# Designing an antibody Fv against Cas2

An arginine projects from a helix of the bacterial CRISPR-associated endoribonuclease Cas2, and the starting antibody Fv surrounds it with acidic and aromatic light-chain residues. The structures and binding effects described here all come from computation rather than measurement.

Target sequence: MRHLICYDIEEDKVRARLVKLLEAYGVRIQYSVFEFNLSKARWTDLKLNLKEKGFLDGSISIVIYPLSAEAYELVERYGAASIWDEGDMVFD

Starting Fv: VH: QVQLVQSGAEVKKPGASVKVSCKASGFTLIHHYMHWVRQAPGQRLEWMGWINPSSGKTIYDAKFQGRVTITRDTSASTAYMELSSLRSEDTAVYYCARVGYSSSELVVWGQGTLVTVSS VL: DIVMTQSPDSLAVSLGERATINCKSSQSLYNKQFNDSDLAWYQQKPGQPPKLLIYWATSRESGVPDRFSGSGSGTDFTLTISSLQAEDVAVYYCKQDYNGNTFGGGTKVEIK

The two are predicted to dock like this:
């Protein structure tokens, strides 16, 4: 199953906690955007973790986009991005 | 690569001010809190404050409140720390340090700037 | 204000042996939302800036050898070096960020 999770979190402590949780399941493709390709069981586990940690209660700005297989095949990617440890995305 | 490069060592007289610069490269300044930490010779590290470079909001430790000013210039990818009314006990190495994106702790450190305050 | 107390002030350990460093806070650092503690460990060698080893009391920073481990919660914390290496000679600092930021006094680790 494919999803995007997008967030807008200014507080470093809150952002770091969310990022660490998301890194266990998916890949950061933009500064505040993660892409996921998970089994139903793993996705359910991620959603439960997000809820239990208070990320889904309206205290932060977080948006989850489900992607159908058809929508995902239509994804366009421009630029080559890489993320160094603690660095920003870099385009070639 | 990610790094922080600080301005050079300074010698000051009591009562003067010092402004230390911290230039960021390899990352976008506004996405990471920047901290300032000092260490007097042979002493523990002392946290001075942080800036959120996106908003410009600052928090200072009570010990430095009223004497420290932390600023940034996003177009120059540079943070600044200014300490006024210098005393001999302000002699220390001053560090800038950036929080990690996924740990909230100080991961990227500048090389340090020695500030010597002597009469 | 949160006071951070480290013990011992210095520690001499034979190569390959275990080193244990303690840190106590005057207030609980427990974060019940995330079930961890707002405590980090840093290593500092002469003439160098500190290097992050452990965050949230028990999480190892990327690139830190697995001989370094953090334990404890609330007010009592421990940094353990399971098999001391020559390059581990340094001063070690705990730091809280539960309210403000406060470093401990440091523990100097040397080869016996």
């Amino acid at each position: 199953m494919r999803h995007l999770i997008c967030y807008d979190i200014e507080e470093d402590k809150v952002r770091a906690r969310l990022v660490k949780l998301l890194e266990a399941y998916g890949v950061r493709i933009q500064y505040s955007v993660f892409e996921f390709n998970l089994s139903k069981a793993r996705w359910t586990d991620l959603k439960l973790n997000l809820k239990e940690k208070g990320f889904l209660d309206g205290s932060i700005s977080i948006v989850i986009y489900p992607l159908s297989a058809e929508a995902y095949e239509l994804v366009e990617r421009y630029g080559a991005a890489s993320i160094w440890d603690e660095g920003d995305m870099v385009f070639d | 690569q990610v790094q922080l490069v600080q301005s050079g060592a300074e010698v000051k007289k009591p009562g003067a001010s010092v402004k230390v610069s911290c230039k960021a490269s390899g990352f976008t300044l506004i996405h990471h809190y920047m901290h300032w930490v000092r260490q007097a010779p042979g002493q523990r590290l002392e946290w001075m404050g942080w800036i959120n470079p996106s908003s410009g909001k600052t928090i200072y430790d009570a010990k430095f409140q009223g004497r420290v000013t932390i600023t940034r210039d996003t177009s120059a990818s540079t943070a600044y720390m200014e300490l006024s009314s210098l005393r001999s006990e302000d002699t220390a190495v001053y560090y800038c340090a950036r929080v990690g994106y996924s740990s909230s702790e100080l991961v990227v450190w500048g090389q340090g700037t020695l500030v010597t305050v002597s009469s | 204000d949160i006071v951070m107390t480290q013990s011992p002030d210095s520690l001499a350990v034979s190569l390959g042996e275990r080193a244990t460093i303690n840190c106590k806070s005057s207030q609980s650092l427990y974060n019940k939302q995330f079930n961890d503690s707002d405590l980090a460990w840093y290593q500092q060698k002469p003439g160098q800036p500190p290097k992050l080893l452990i965050y949230w009391a028990t999480s190892r920073e990327s690139g830190v050898p697995d001989r370094f481990s953090g334990s404890g919660s609330g007010t009592d914390f421990t940094l353990t070096i399971s098999s001391l290496q020559a390059e581990d000679v340094a001063v070690y600092y705990c730091k809280q960020d539960y309210n403000g930021n406060t470093f401990g006094g440091g523990t100097k680790v040397e080869i016996k």

Numbering is sequential along each chain, not by an antibody scheme. That arginine is target Arg17; nearby, heavy-chain CDR-H3 reaches target Val19, Arg28, Tyr31 and Glu86. Each round edits the parent, meaning the best design so far, and is compared with it.

## Round 1

Heavy-chain p.Tyr101Gln + p.Ser102Thr gives a large predicted loss. In the parent, the tyrosine lies against target Arg15, Val19, Arg28 and Tyr31 and hydrogen-bonds to target Tyr7, while the serine only grazes the surface. The variant cannot be placed reliably. Losing the ring's packing may be responsible, but the edits are not separated.

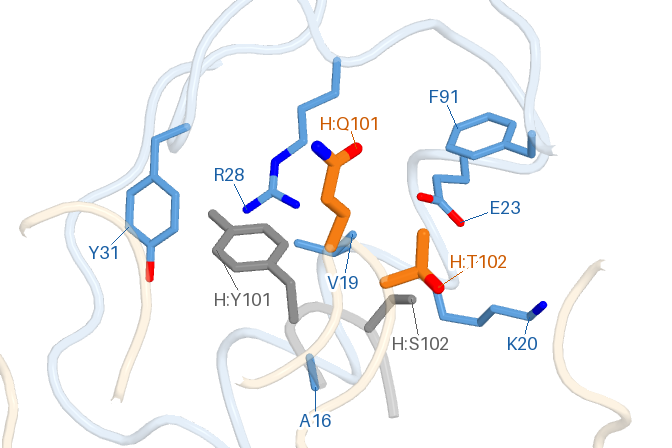
Heavy-chain p.Tyr101Gln + p.Ser102Thr, with old side chains gray, new ones orange, and target residues including Val19, Glu23, Arg28 and Tyr31 blue. Here and below, any dashes link polar atoms that lie close in one sampled model; the discussion ignores those that don't recur across predictions.

## Round 2

With heavy-chain p.Phe27Tyr + light-chain p.Asp38Glu, the modelled interface improves. The CDR-H1 ring stays peripheral, now brushing target Tyr31 instead of target Glu86 to Asp88. In CDR-L1, glutamate keeps aspartate's salt bridge to target Arg17. Its longer reach may suit that pairing, though the contacts do not show which edit helps. Both carry forward.

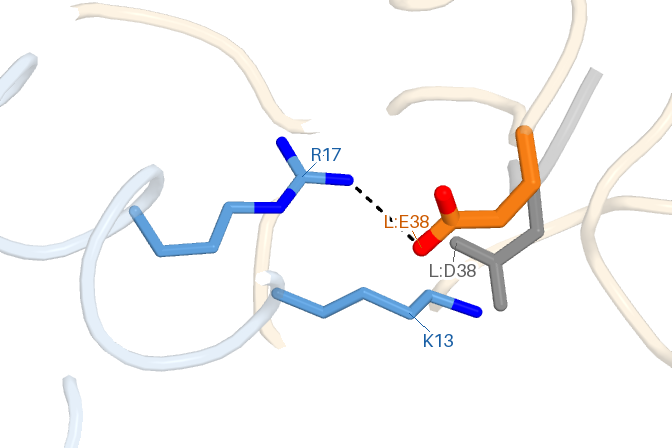
Light-chain p.Asp38Glu beside target Lys13 and Arg17.

## Round 3

The predicted effect of heavy-chain p.Val99Trp + p.Ser102Thr is strongly negative. In the parent's CDR-H3, the valine lightly touches target Asp12 and the serine now hydrogen-bonds to target Glu23. No dependable pose emerges for the variant. A bulky indole could crowd the loop, or threonine's extra methyl could disturb that bond.

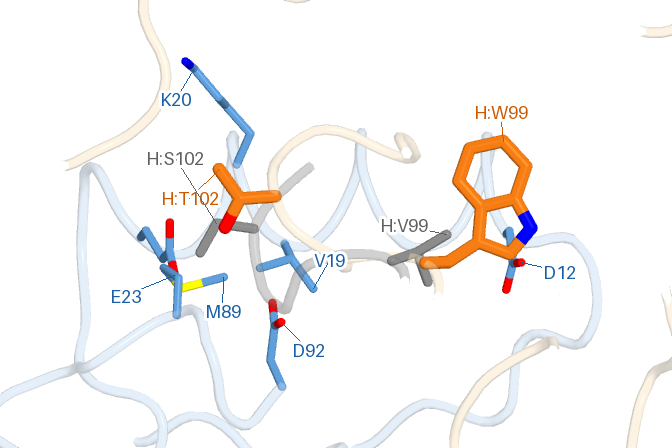
Heavy-chain p.Val99Trp + p.Ser102Thr with target Asp12, Val19, Lys20 and Glu23.

## Round 4

Heavy-chain p.Tyr101Phe + light-chain p.Asn31Asp brings a predicted loss. The tyrosine rests on target Val19 and Arg28, its backbone bonded to target Glu86. Phenylalanine keeps the arginine contact and meets target Tyr31 and Asp85 to Gly87, but loses the valine contact and the bond. The CDR-L1 aspartate turns a faint contact with target Arg17 into a salt bridge, so an added charge pair does not guarantee a better design.

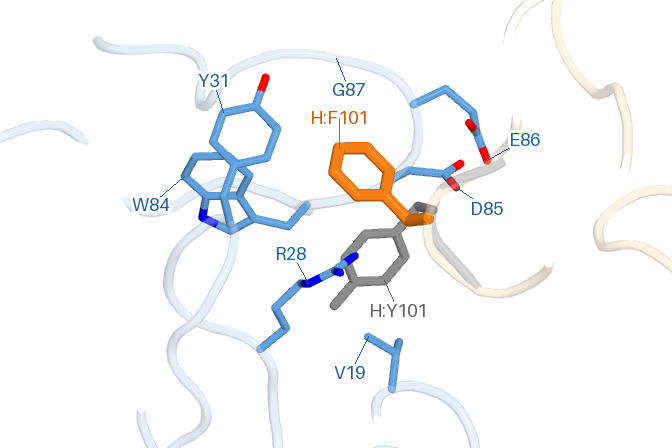
Heavy-chain p.Tyr101Phe among target Val19, Arg28, Tyr31 and Glu86.

## Round 5

The modelled interface deteriorates with heavy-chain p.Tyr33Arg + p.Tyr101Glu. The CDR-H1 arginine forms a salt bridge with target Asp12 but gives up tyrosine's bond to the target Glu10 backbone. The glutamate pairs with target Arg28 but leaves target Val19, and heavy-chain positions 98, 101 and 107 lose contacts with target Glu86. The new bridges may not repay those losses and the cost of desolvating charges.

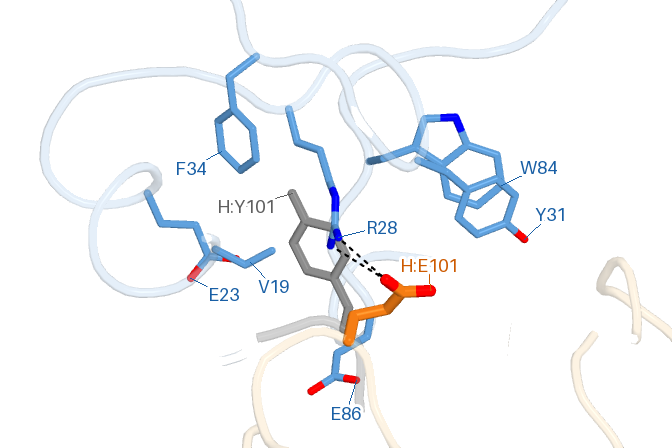
Heavy-chain p.Tyr101Glu near target Val19, Arg28 and Glu86.

## Round 6

Heavy-chain p.Tyr33His has an essentially neutral predicted effect. Histidine still sits against target Asp12, and a bond from its backbone to that residue replaces tyrosine's bond to the target Glu10 backbone. The exchange appears even, and the parent is retained.

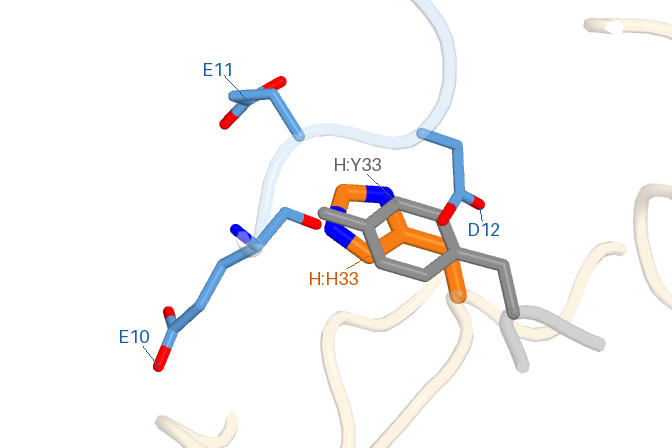
Heavy-chain p.Tyr33His beside target Glu10, Glu11 and Asp12.

## Round 7

Heavy-chain p.Gly100Glu + light-chain p.Asp36Leu produces a large predicted loss. The parent's CDR-H3 glycine skims target Glu86, and its CDR-L1 aspartate pairs with target Arg17. The variant's placement is uncertain, but either edit could plausibly hurt: one brings like charges together, and the other removes a salt-bridge partner.

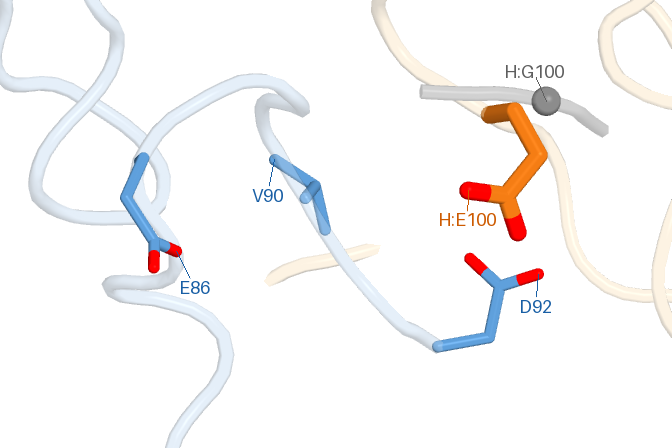
Heavy-chain p.Gly100Glu with target Glu86, Val90 and Asp92.

## Round 8

For heavy-chain p.Tyr27Phe + p.Tyr101Leu + light-chain p.Asn31Asp, the predicted effect is strongly negative. Of the replaced residues, only heavy-chain Tyr101 makes substantial contact, with target Val19, Arg28 and Glu86. Without a trustworthy pose for the variant, the contacts cannot assign the loss to any edit.

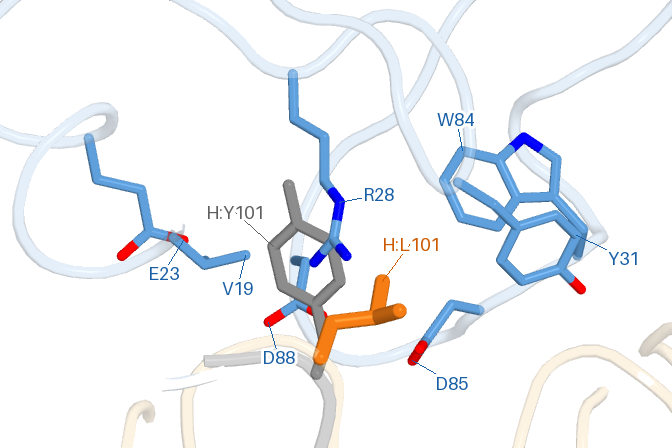
Heavy-chain p.Tyr101Leu with target Val19, Glu23, Arg28 and Tyr31.

## Round 9

Heavy-chain p.Tyr101Leu alone yields a predicted gain. Leucine gives up target Val19 but nestles against target Arg28, Tyr31, Asp85 and Glu86, and its backbone hydrogen bond moves from target Glu86 to Arg28. Its compact, branched shape may fit this patch better than a ring does. The edit carries forward, and the comparison implicates one or both companion edits in round 8.

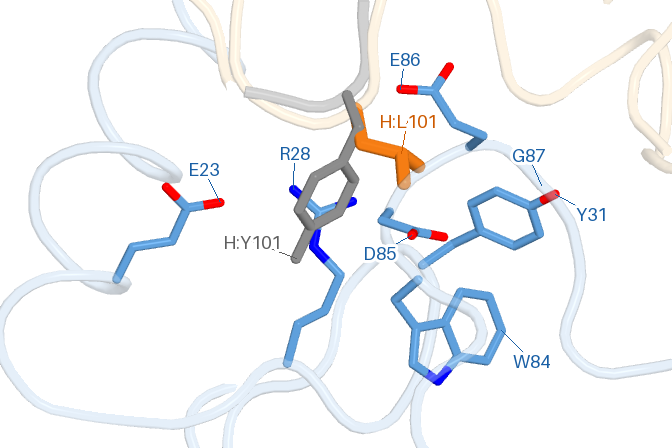
Heavy-chain p.Tyr101Leu among target Arg28, Tyr31, Asp85 and Glu86.

## Round 10

With heavy-chain p.Tyr27Phe + p.Leu101Tyr + light-chain p.Gln33Arg, the modelled interface deteriorates. The phenylalanine remains peripheral and the tyrosine recovers its broad starting contacts, while heavy-chain Ser102 trades its bond to target Glu23 for contact with target Val19. In CDR-L1, glutamine's bonds to the target backbone at Glu52 and Lys53 give way to arginine's at Lys53 and Gly54. Given round 9, removing leucine probably contributes to the loss.

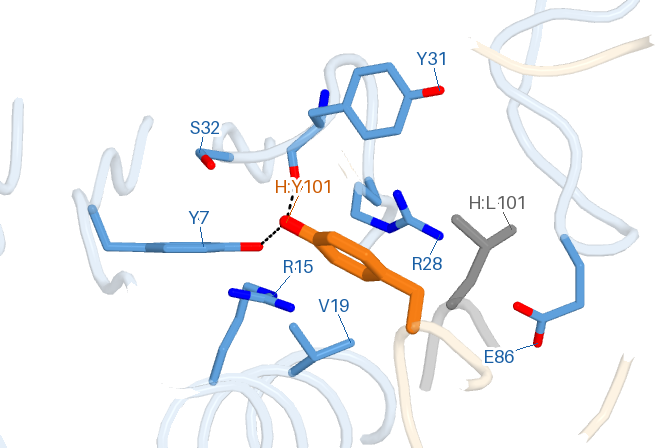
Heavy-chain p.Leu101Tyr among target Tyr7, Arg15, Val19, Arg28 and Tyr31.

## Round 11

The predicted effect of heavy-chain p.Val99Thr + p.Val107Asp + light-chain p.Gln33Arg is positive. Threonine, similar to valine in shape but bearing a hydroxyl, replaces packing against target Asp12 with a hydrogen bond. The aspartate makes no stable contact where valine brushed target Glu86, and the arginine again bonds to the target backbone at Lys53 and Gly54.

Elsewhere, light-chain Phe34 reaches target Val14, and light-chain Glu38 gains a salt bridge to target Lys13 and packing against target Arg17. Heavy-chain Leu101 loses its backbone bond. No single edit can take the credit, and all three carry forward.

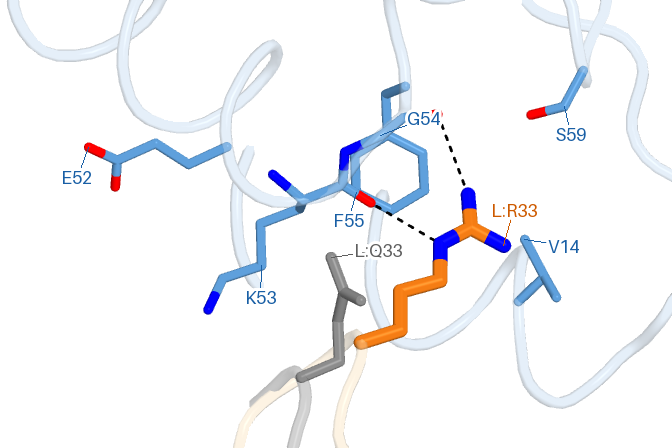
Light-chain p.Gln33Arg beside target Glu52, Lys53 and Gly54.

## Round 12

Heavy-chain p.Leu101Val + p.Ser103Met + light-chain p.Phe34Leu leads to a large predicted loss. The shorter valine keeps target Arg28 but loses target Tyr31, and methionine, like serine, hardly meets target Ala16. The CDR-L1 leucine contacts target Lys13, Val14 and Arg17 but lacks the ring's contacts with target Lys53 and Phe55. Light-chain Arg33 and heavy-chain Ser102 also lose their hydrogen bonds, and new heavy-chain bonds to target Glu10 and Asp12 apparently do not compensate.

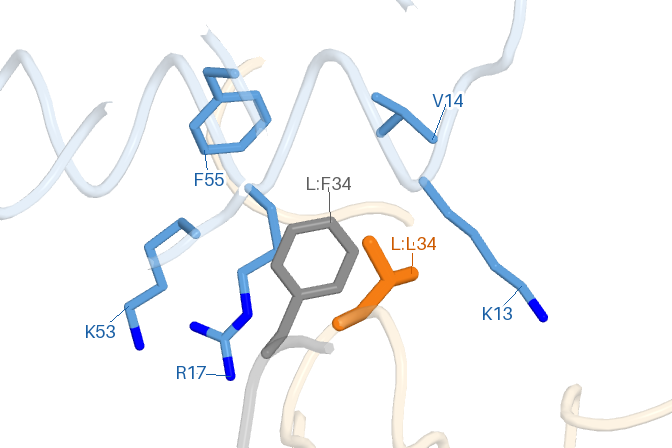
Light-chain p.Phe34Leu among target Lys13, Val14, Arg17, Lys53 and Phe55.

## Round 13

Under heavy-chain p.Ser102Gly + light-chain p.Phe34Leu, the modelled interface deteriorates sharply. Glycine removes the hydroxyl that meets target Glu23 and may loosen CDR-H3, while leucine replaces the ring spanning target Val14, Arg17, Lys53 and Phe55. The variant has no reliable placement, and either change could be responsible.

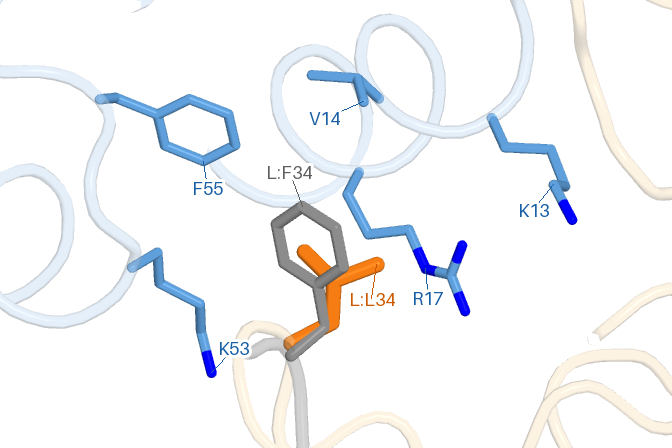
Light-chain p.Phe34Leu laid onto the parent's pose, with target Val14, Arg17, Lys53 and Phe55.

## Round 14

Heavy-chain p.His32Phe + light-chain p.Asp97Gly has a strongly negative predicted effect. In CDR-H1, phenylalanine meets target Tyr31 more fully than histidine does, and the CDR-L3 glycine keeps the backbone bond to target Lys13. Light-chain Phe34 and Glu38 lose packing against target Val14 and Arg17, respectively, but these modest changes do not explain so large a loss.

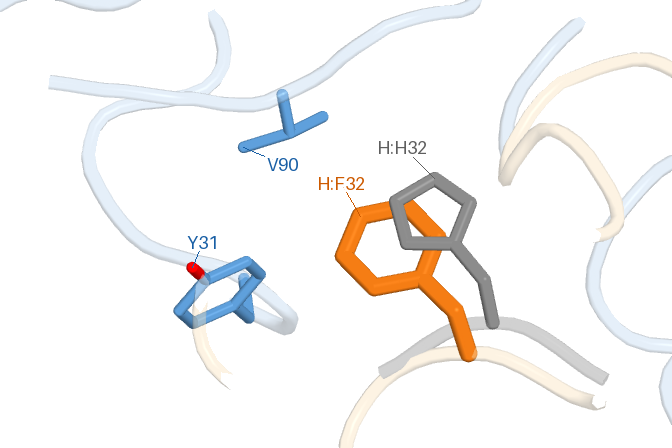
Heavy-chain p.His32Phe near target Tyr31 and Val90.

## Round 15

Light-chain p.Phe34Gln + p.Tyr55Asp results in a large predicted loss. Glutamine retains target Arg17 and Lys53, bonding to the latter's backbone, but loses the hydrophobic contacts with target Val14 and Phe55. The framework aspartate, perhaps too short, does not replace tyrosine's bond to target Lys20 despite its complementary charge. Light-chain Arg33 and heavy-chain Ser102 lose their hydrogen bonds as well.

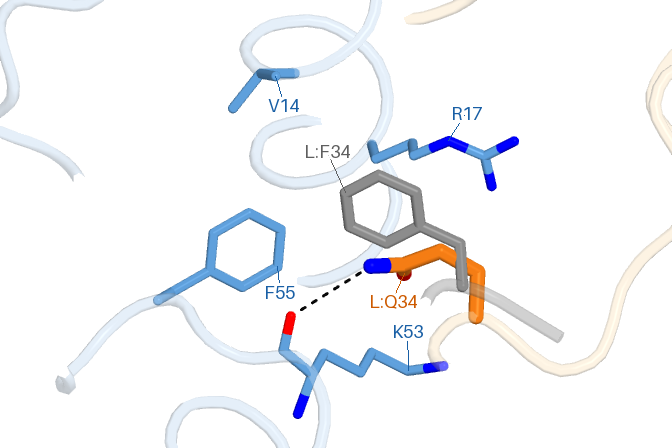
Light-chain p.Phe34Gln among target Val14, Arg17, Lys53 and Phe55.

## The final design

The best design is the one from round 11, a large predicted gain over the start with a confidently modelled interface. It carries heavy-chain p.Phe27Tyr + p.Val99Thr + p.Tyr101Leu + p.Val107Asp and light-chain p.Gln33Arg + p.Asp38Glu.

Final Fv: VH: QVQLVQSGAEVKKPGASVKVSCKASGYTLIHHYMHWVRQAPGQRLEWMGWINPSSGKTIYDAKFQGRVTITRDTSASTAYMELSSLRSEDTAVYYCARTGLSSSELDVWGQGTLVTVSS VL: DIVMTQSPDSLAVSLGERATINCKSSQSLYNKRFNDSELAWYQQKPGQPPKLLIYWATSRESGVPDRFSGSGSGTDFTLTISSLQAEDVAVYYCKQDYNGNTFGGGTKVEIK

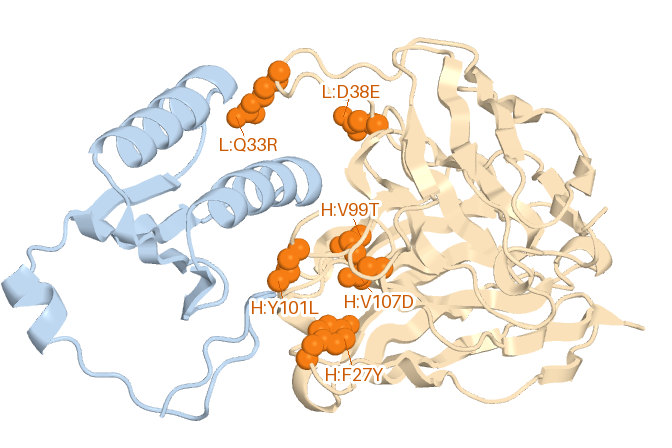
The whole final complex, with the target pale blue, the binder pale orange, and side chains that differ from the start as orange spheres.

## What Cas2 wants from a binder

The predictions favor acidic and aromatic side chains around target Arg17. Light-chain Asp36 and Glu38 supply the charge, and light-chain Phe34 spans from that helix to target Lys53 and Phe55. Light-chain Tyr55 and Trp56 engage target Lys20, while light-chain Arg33 bonds to the target backbone at Lys53 and Gly54.

On the heavy-chain side, they favor leucine at 101 against target Arg28 and Tyr31, the only gain traced to a single edit. The best model also places small hydroxyl side chains at heavy-chain 99 and 102, facing target Asp12 and Glu23. Tyrosine and histidine serve about equally at heavy-chain 33.

The predictions disfavor designs that replace light-chain Phe34, Asp36 or Tyr55, alter heavy-chain Ser102, or put tryptophan at heavy-chain 99 or glutamate at heavy-chain 100. The same holds for heavy-chain p.His32Phe + light-chain p.Asp97Gly. These warnings rest on combined edits, so individual blame is uncertain. Designs that gain salt bridges while giving up existing packing and hydrogen bonds, as in rounds 4 and 5, are also predicted to fare worse.